Mutating a minibinder against a LAGLIDADG domain protein

The target was a homing endonuclease LAGLIDADG domain-containing protein from the Patescibacteria group.

Target sequence: MLNKKLQQQIVQAKDIDQKARFDCKPGKLTMKNYTVYLVDLVNNDLIKRVIKQHGYPTQKMIGKKGMQAFWLLVQHQDNDINLQKQCLKRCDFEPKNVAFLTDRILLAENKKQKFGTQYMIKNNKLVIRPVVDVKNLNKRRIECDLNTVEEQTKIINKNYAKKLKK

Starting binder sequence: MREEIERLIEELRRTGDPEIVEMVESARKVLDLPAYEGAEKYVLVFLQLIKNHGGKFSPRARREFRRAMEMFRRERRRR

The predicted pose of the binder on its target:
Amino acid sequence: MLNKKLQQQIVQAKDIDQKARFDCKPGKLTMKNYTVYLVDLVNNDLIKRVIKQHGYPTQKMIGKKGMQAFWLLVQHQDNDINLQKQCLKRCDFEPKNVAFLTDRILLAENKKQKFGTQYMIKNNKLVIRPVVDVKNLNKRRIECDLNTVEEQTKIINKNYAKKLKK
Amino acid sequence: MREEIERLIEELRRTGDPEIVEMVESARKVLDLPAYEGAEKYVLVFLQLIKNHGGKFSPRARREFRRAMEMFRRERRRR
């Protein structure tokens, strides 16, 4: 049965997360970046409280919209790898979201990515961070409902160039 | 604690500095998260840091913000 109240709370937290991150400019460290840290800190408590009170969320519990939002909150918990791993194991995230979270965990453990979902800034462009088995990368991406890395890199750099002009 | 937060928010809004006001409004929205207790302490310290540094992102301000965030992380590990 859908828990609408919980869904709305999680979506609200996601909107706060996204606004704080959107207000930051790429490659420019300001006090706004510390607002992001504050939001991530508070959302860590929110995630743990949700799990304690309701168990690990599922699409049945909070719907696709709620589960997308919950994934994003967990995705940004880089300082709590164990929480990320438990959610990856216990929640029914969509395959593309599983790929993103997997790469986040690998990078937090100082390992190469599996799906090439995470980027770094190099010479004012976004380039993928190191990835295992580059030859089969696109096969792994397509199996998780992702586009090819080449197509995604074009898209993300187009958006990055627009954000730089602002 | 809430009363002190409200006074500090109003003080920072009266500066009229758009960057300060935007940061204050973003931090205030954290208090709207309905599932969290204790967010007020984090918001209060964050607002005090904005005030103490006049919204400036000097090397000293960066160090103090970093120290505060690390202290919050340690406090949470004790829960």

All structures and outcomes were computed rather than measured, with each sequence change judged by how a prediction model scored the interface.

1. Met23Gln + Ala39Ser made the starting binder inferior by the score. Met23, on binder helix 2, had packed against target Met31, while Ala39 on helix 3 had no steady partner. The variant could not be placed confidently. Polar glutamine may have suited that methionine less well, although the two mutations were not tested separately.

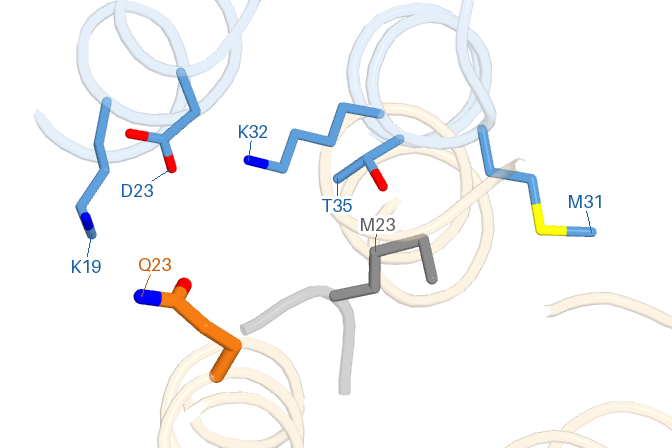
Met23Gln laid onto the earlier pose near target Met31, Lys32 and Thr35, with the old side chain gray, the new one orange and target residues blue. These views use one predicted model apiece and draw its polar contacts as dashes; the description keeps to bonds found in a majority of the models.

2. Phe57Glu + Met69Leu + Arg76Tyr left the score about level. The binder's loop residue Phe57 had rested on target Leu29, Thr30, Met31 and Tyr34. On helix 4, Met69 had met target Tyr37, and Arg76 had formed a salt bridge with target Asp45. The variant docked differently: Glu57 grazed target Arg49, Leu69 had no steady contact, and Tyr76 reached target Met31. A similar score thus concealed a different interface, and the starting binder remained the working design.

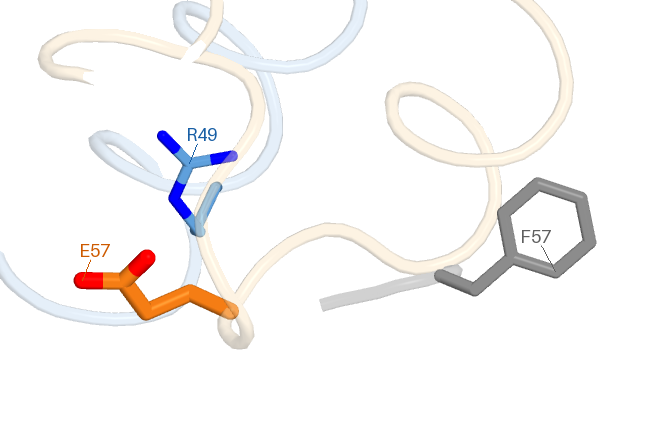
Phe57Glu near target Arg49, with the old binder laid onto the new pose.

3. With Pro34Asp + Tyr36Asp + Tyr42Leu, the design was far inferior by the score. In the loop after binder helix 2, Pro34 had touched target Gln9, and Tyr36 target Val42 and Asp45. Tyr42 on helix 3 had leaned on target Leu41. No reliable pose emerged, perhaps because two aromatic rings were lost while negative charge was added near target Asp45.

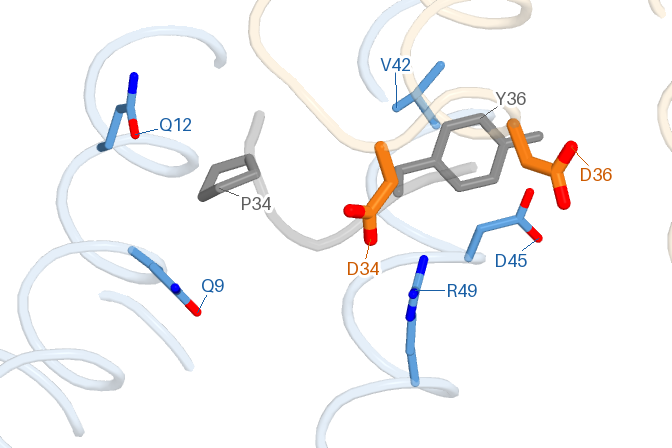
Tyr36Asp + Pro34Asp laid onto the earlier pose, near target Gln9, Val42 and Asp45.

4. Ala35Tyr + Tyr36Glu + Arg73Leu also scored as far inferior. The backbone of binder Ala35 had hydrogen-bonded to target Arg49, whereas Arg73 on helix 4 had only brushed the target. The new placement was uncertain. As in design 3, an acid replaced binder Tyr36, suggesting that the surface around target Val42 preferred the ring.

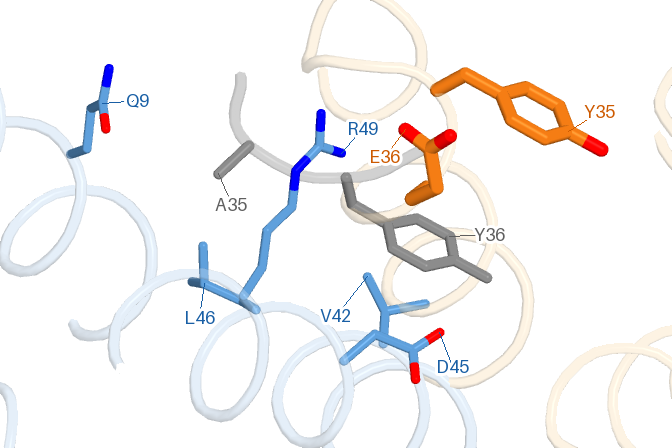
Ala35Tyr + Tyr36Glu laid onto the earlier pose, near target Val42, Asp45 and Arg49.

5. The design carrying Lys29Phe + Gly55Ile + Phe65Tyr was inferior by the score. Lys29 on binder helix 2 had lain against target Ile16, loop residue Gly55 had skimmed target Met31, and Phe65 on helix 4 had contacted target Met31 and Tyr34. The added bulk may have crowded the interface, but there was no dependable pose to confirm this.

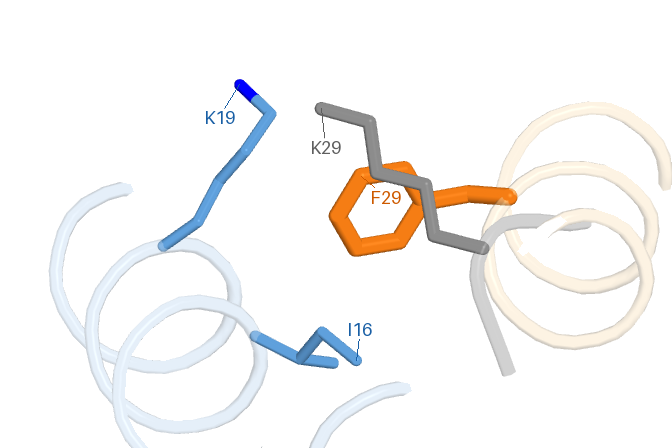
Lys29Phe with target Ile16 and Lys19.

6. Met23Thr + Ala27Thr + Val30Tyr proved far inferior by the score. Along binder helix 2, Met23 had packed against target Met31, Ala27 had just reached target Leu38, and Val30 had sat on target Val42. The model found no convincing pose. Threonine is polar and a relatively poor helix former, and tyrosine may have been too large for the valine's place.

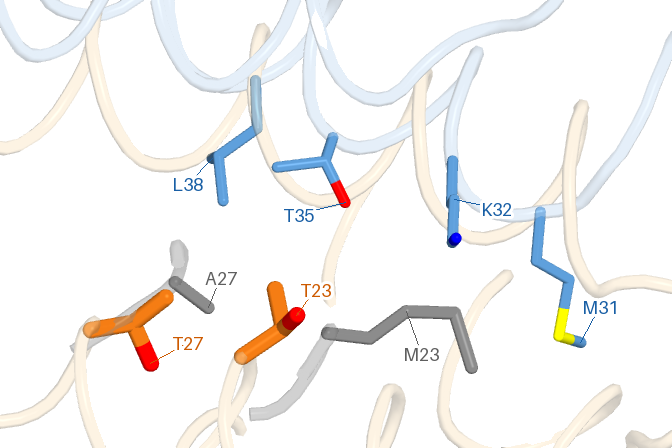
Met23Thr + Ala27Thr laid onto the earlier pose, near target Met31, Thr35 and Leu38.

7. Leu33Asn + Phe72Tyr was far superior by the score and became the working design. Binder loop residue Leu33 had touched target Ala13 and Ile16, of which Asn33 kept only Ile16. On helix 4, position 72 lost its contact with target Leu41. Meanwhile binder Tyr36 exchanged target Asp45 for Ala13 and Ile16, binder Ala35 replaced Pro34 against target Gln9, and binder Asp32 lost a backbone hydrogen bond to target Gln12. Giving the Tyr36 ring more hydrophobic neighbors may have helped, but neither mutation could be credited alone.

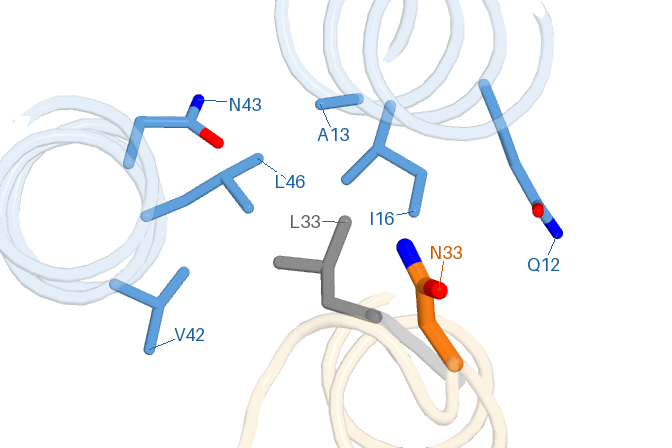
Leu33Asn with target Gln12, Ala13 and Ile16.

8. Adding Met23Glu + Ser26Ile + Leu31Val, all on helix 2, gave a design superior by the score, and all three were carried forward. Binder Glu23 still packed against target Met31 and added a salt bridge to target Lys32 and a hydrogen bond to target Thr35. Its charge offered a pairing unavailable to the glutamine and threonine tried earlier. Binder Ser26 had scarcely reached target Thr35, whereas Ile26 packed against both that residue and target Ala20, plausibly filling a gap. Binder position 31 had no steady contact before or after.

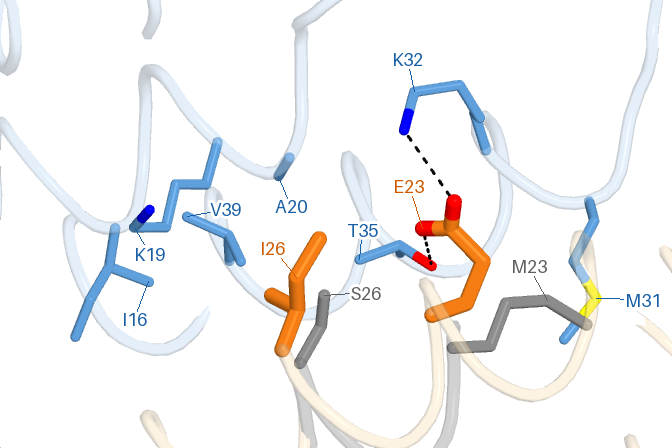
Met23Glu + Ser26Ile with target Ala20, Met31, Lys32 and Thr35.

9. After Glu37Arg + Ala39Val + Phe57His, the score was essentially unchanged, and the mutations were not kept. Binder loop residue Glu37 had formed a salt bridge with target Arg49, while Arg37 retained the packing but brought like charges together. Binder Val39 settled against target Val42, and His57 hydrogen-bonded to target Tyr34. These gains may have offset the repulsion.

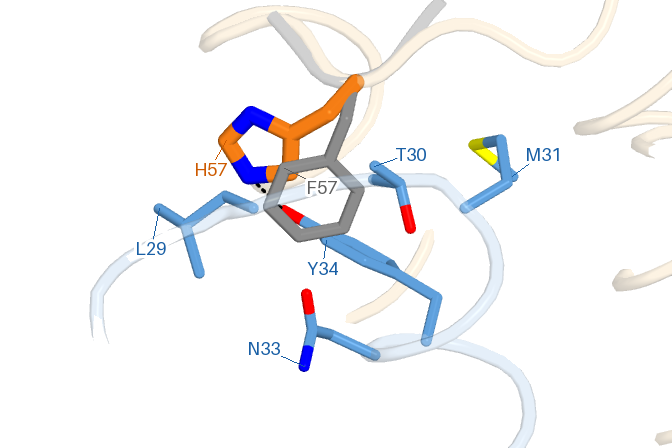
Phe57His with target Leu29, Thr30 and Tyr34.

10. Ala35Val + Glu37Tyr + Tyr42Met produced a far inferior score. Binder Ala35 and Glu37 had both engaged target Arg49, and binder Tyr42 had hydrogen-bonded to target Asp45. In the different pose that followed, Val35 and Tyr37 had no steady partners, and Met42 lay on target Met31. The lost polar contacts had probably helped to orient the binder.

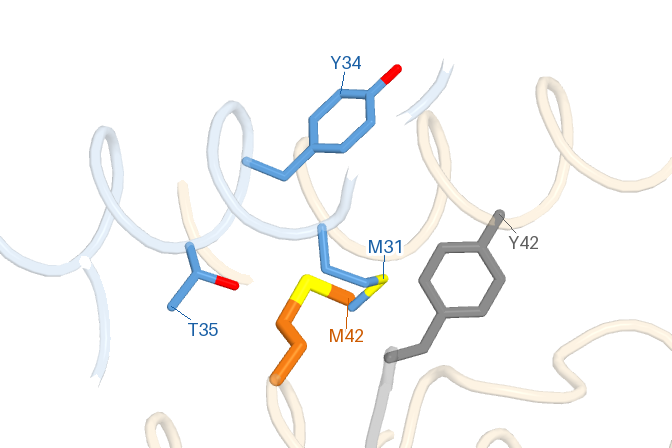
Tyr42Met near target Met31, Tyr34 and Thr35, with the old binder laid onto the new pose.

11. Glu22Arg + Ala27Leu + Arg78Lys was superior by the score and became the working design. On binder helix 2, Glu22 had paired with target Lys32. Arg22 instead hydrogen-bonded to the backbone of target Lys19, Ala20 and Phe22, at the end of a helix, where free carbonyls can accept bonds from arginine. This may have outweighed both its like charge near target Lys32 and the loss of binder Glu23's salt bridge. Leu27 still only grazed target Leu38, and Lys78 on helix 4 made no steady contact. Elsewhere, binder Ile20, Met69 and Tyr72 gained packing against target Met31, Leu38 and Leu41, respectively.

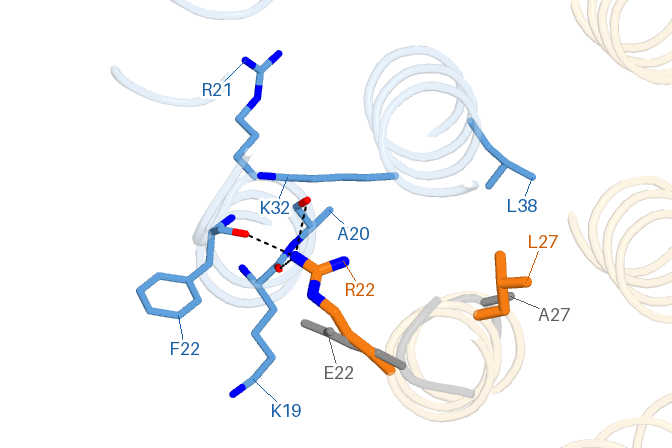
Glu22Arg + Ala27Leu with target Lys19, Ala20, Phe22, Lys32 and Leu38.

12. With Ile20Pro + Ile26Leu + Asn33Ser, the score was far inferior. The contacts explained little: all three positions kept their partners, and binder Arg22 lost only its hydrogen bond to target Ala20. Proline lacks a backbone amide hydrogen and may have disturbed helix 2.

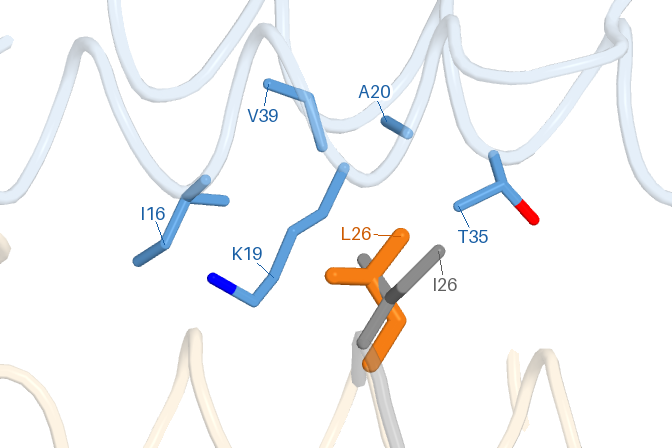
Ile26Leu with target Lys19, Ala20 and Thr35.

13. Val43Phe + Phe65Tyr came out far inferior by the score. On binder helix 3, Val43 had lightly touched target Leu38, while Phe43 pressed on target Val42. Binder Tyr65 kept target Tyr34 but lost target Tyr37. Binder Ile20, Val30 and Tyr36 also lost their respective contacts with target Met31, Val42 and Ile16, suggesting that the larger side chains displaced existing packing.

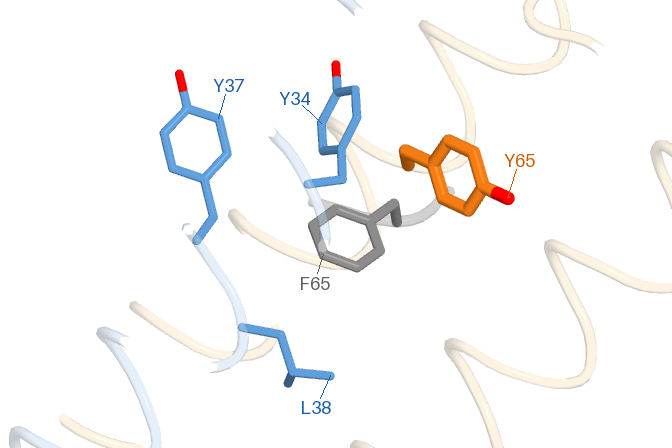
Phe65Tyr with target Tyr34, Tyr37 and Leu38.

14. The Glu19Ile + Arg22Val + Asn33Leu design was far inferior by the score. Binder Glu19 on helix 2 and Asn33 in the loop had made only glancing contacts, but Arg22 had bonded to the target backbone, which a valine side chain cannot do. That loss may have mattered most. The binder adopted another pose, in which none of the new residues had a steady partner.

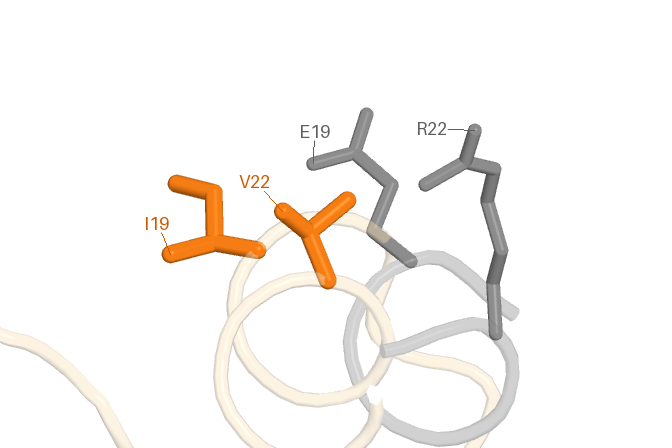
Arg22Val + Glu19Ile, with the old binder laid onto the new pose and no target residue close enough to draw.

15. Arg22Phe + Glu23Gln likewise gave a far inferior score. The pose shifted, and binder position 22 no longer held the target backbone, nor position 23 target Met31, Lys32 and Thr35. Even the distant salt bridge from binder Glu37 to target Arg49 disappeared, suggesting that the original pair had helped to position the whole binder.

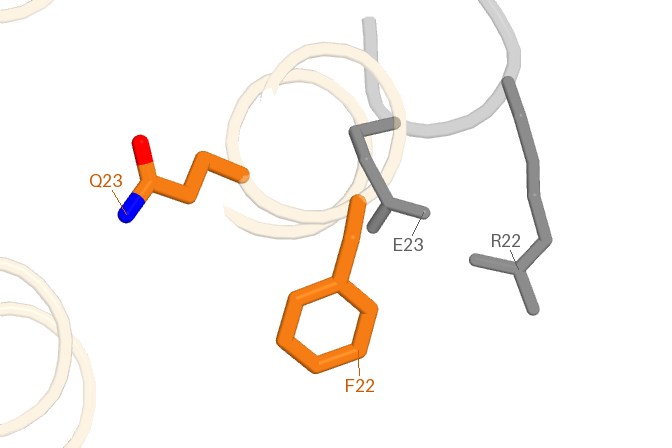
Arg22Phe + Glu23Gln, with the old binder laid onto the new pose and no target residue within drawing range.

16. Glu23Trp + Glu37Tyr + Phe57Met scored as far inferior to the working design. Binder Glu23 had hydrogen-bonded to target Thr35, Glu37 had paired with target Arg49, and Phe57 had rested on target Tyr34. No trustworthy pose was obtained, possibly because bulky aromatics fitted poorly at the two polar sites.

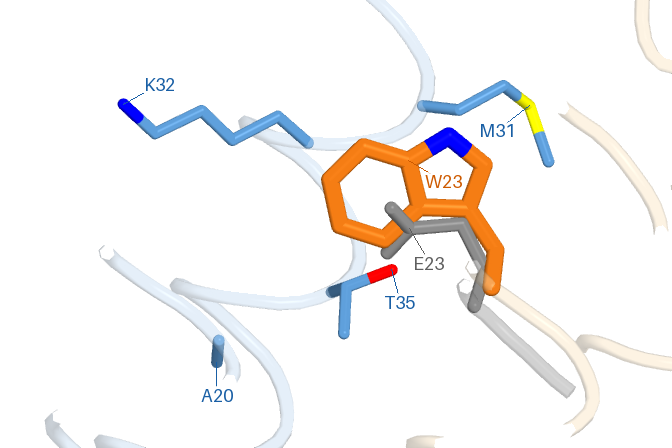
Glu23Trp with target Ala20, Met31, Lys32 and Thr35.

Design 11 was the best overall, far superior to the start by the score and with a confidently predicted interface. It carried Glu22Arg + Met23Glu + Ser26Ile + Ala27Leu + Leu31Val + Leu33Asn + Phe72Tyr + Arg78Lys.

Final binder sequence: MREEIERLIEELRRTGDPEIVREVEILRKVVDNPAYEGAEKYVLVFLQLIKNHGGKFSPRARREFRRAMEMYRRERRKR

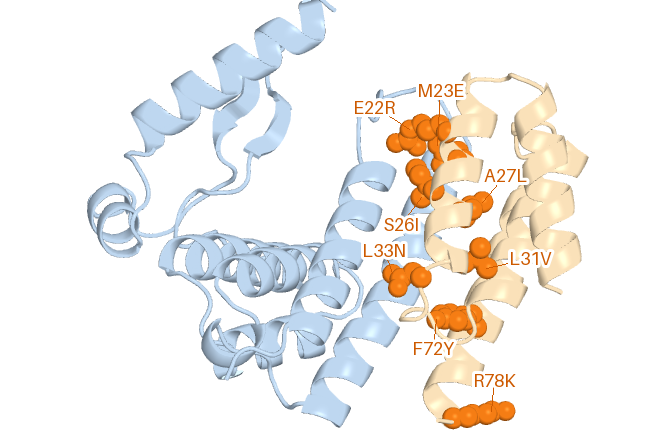
The final complex, with the target pale blue, the binder pale orange and side chains that differ from the start as orange spheres.

Because mutations always came in groups, the preferences at single positions remained inferences. On binder helix 2, the predictions favored arginine at 22 to bond with the target backbone, glutamate at 23 to reach target Thr35, and aliphatic Ile26 and Val30 against target Ala20 and Val42. In the following loop they favored polar Asn33, small Ala35, aromatic Tyr36 against target Ile16, Val42 and Leu46, and Glu37 beside target Arg49, although arginine at 37 was tolerated in one combination. Binder Phe46, Phe65, Met69 and Tyr72 supplied large hydrophobic surfaces for the target helix running through Tyr34, Tyr37, Leu38 and Leu41, with binder Arg76 pairing with target Asp45.

The predictions disfavored binders with proline in helix 2, hydrophobic replacements for Arg22, glutamine, threonine or tryptophan at 23, an acid at 36, larger residues at 30, 35 or 43, or tyrosine at 37 or 65.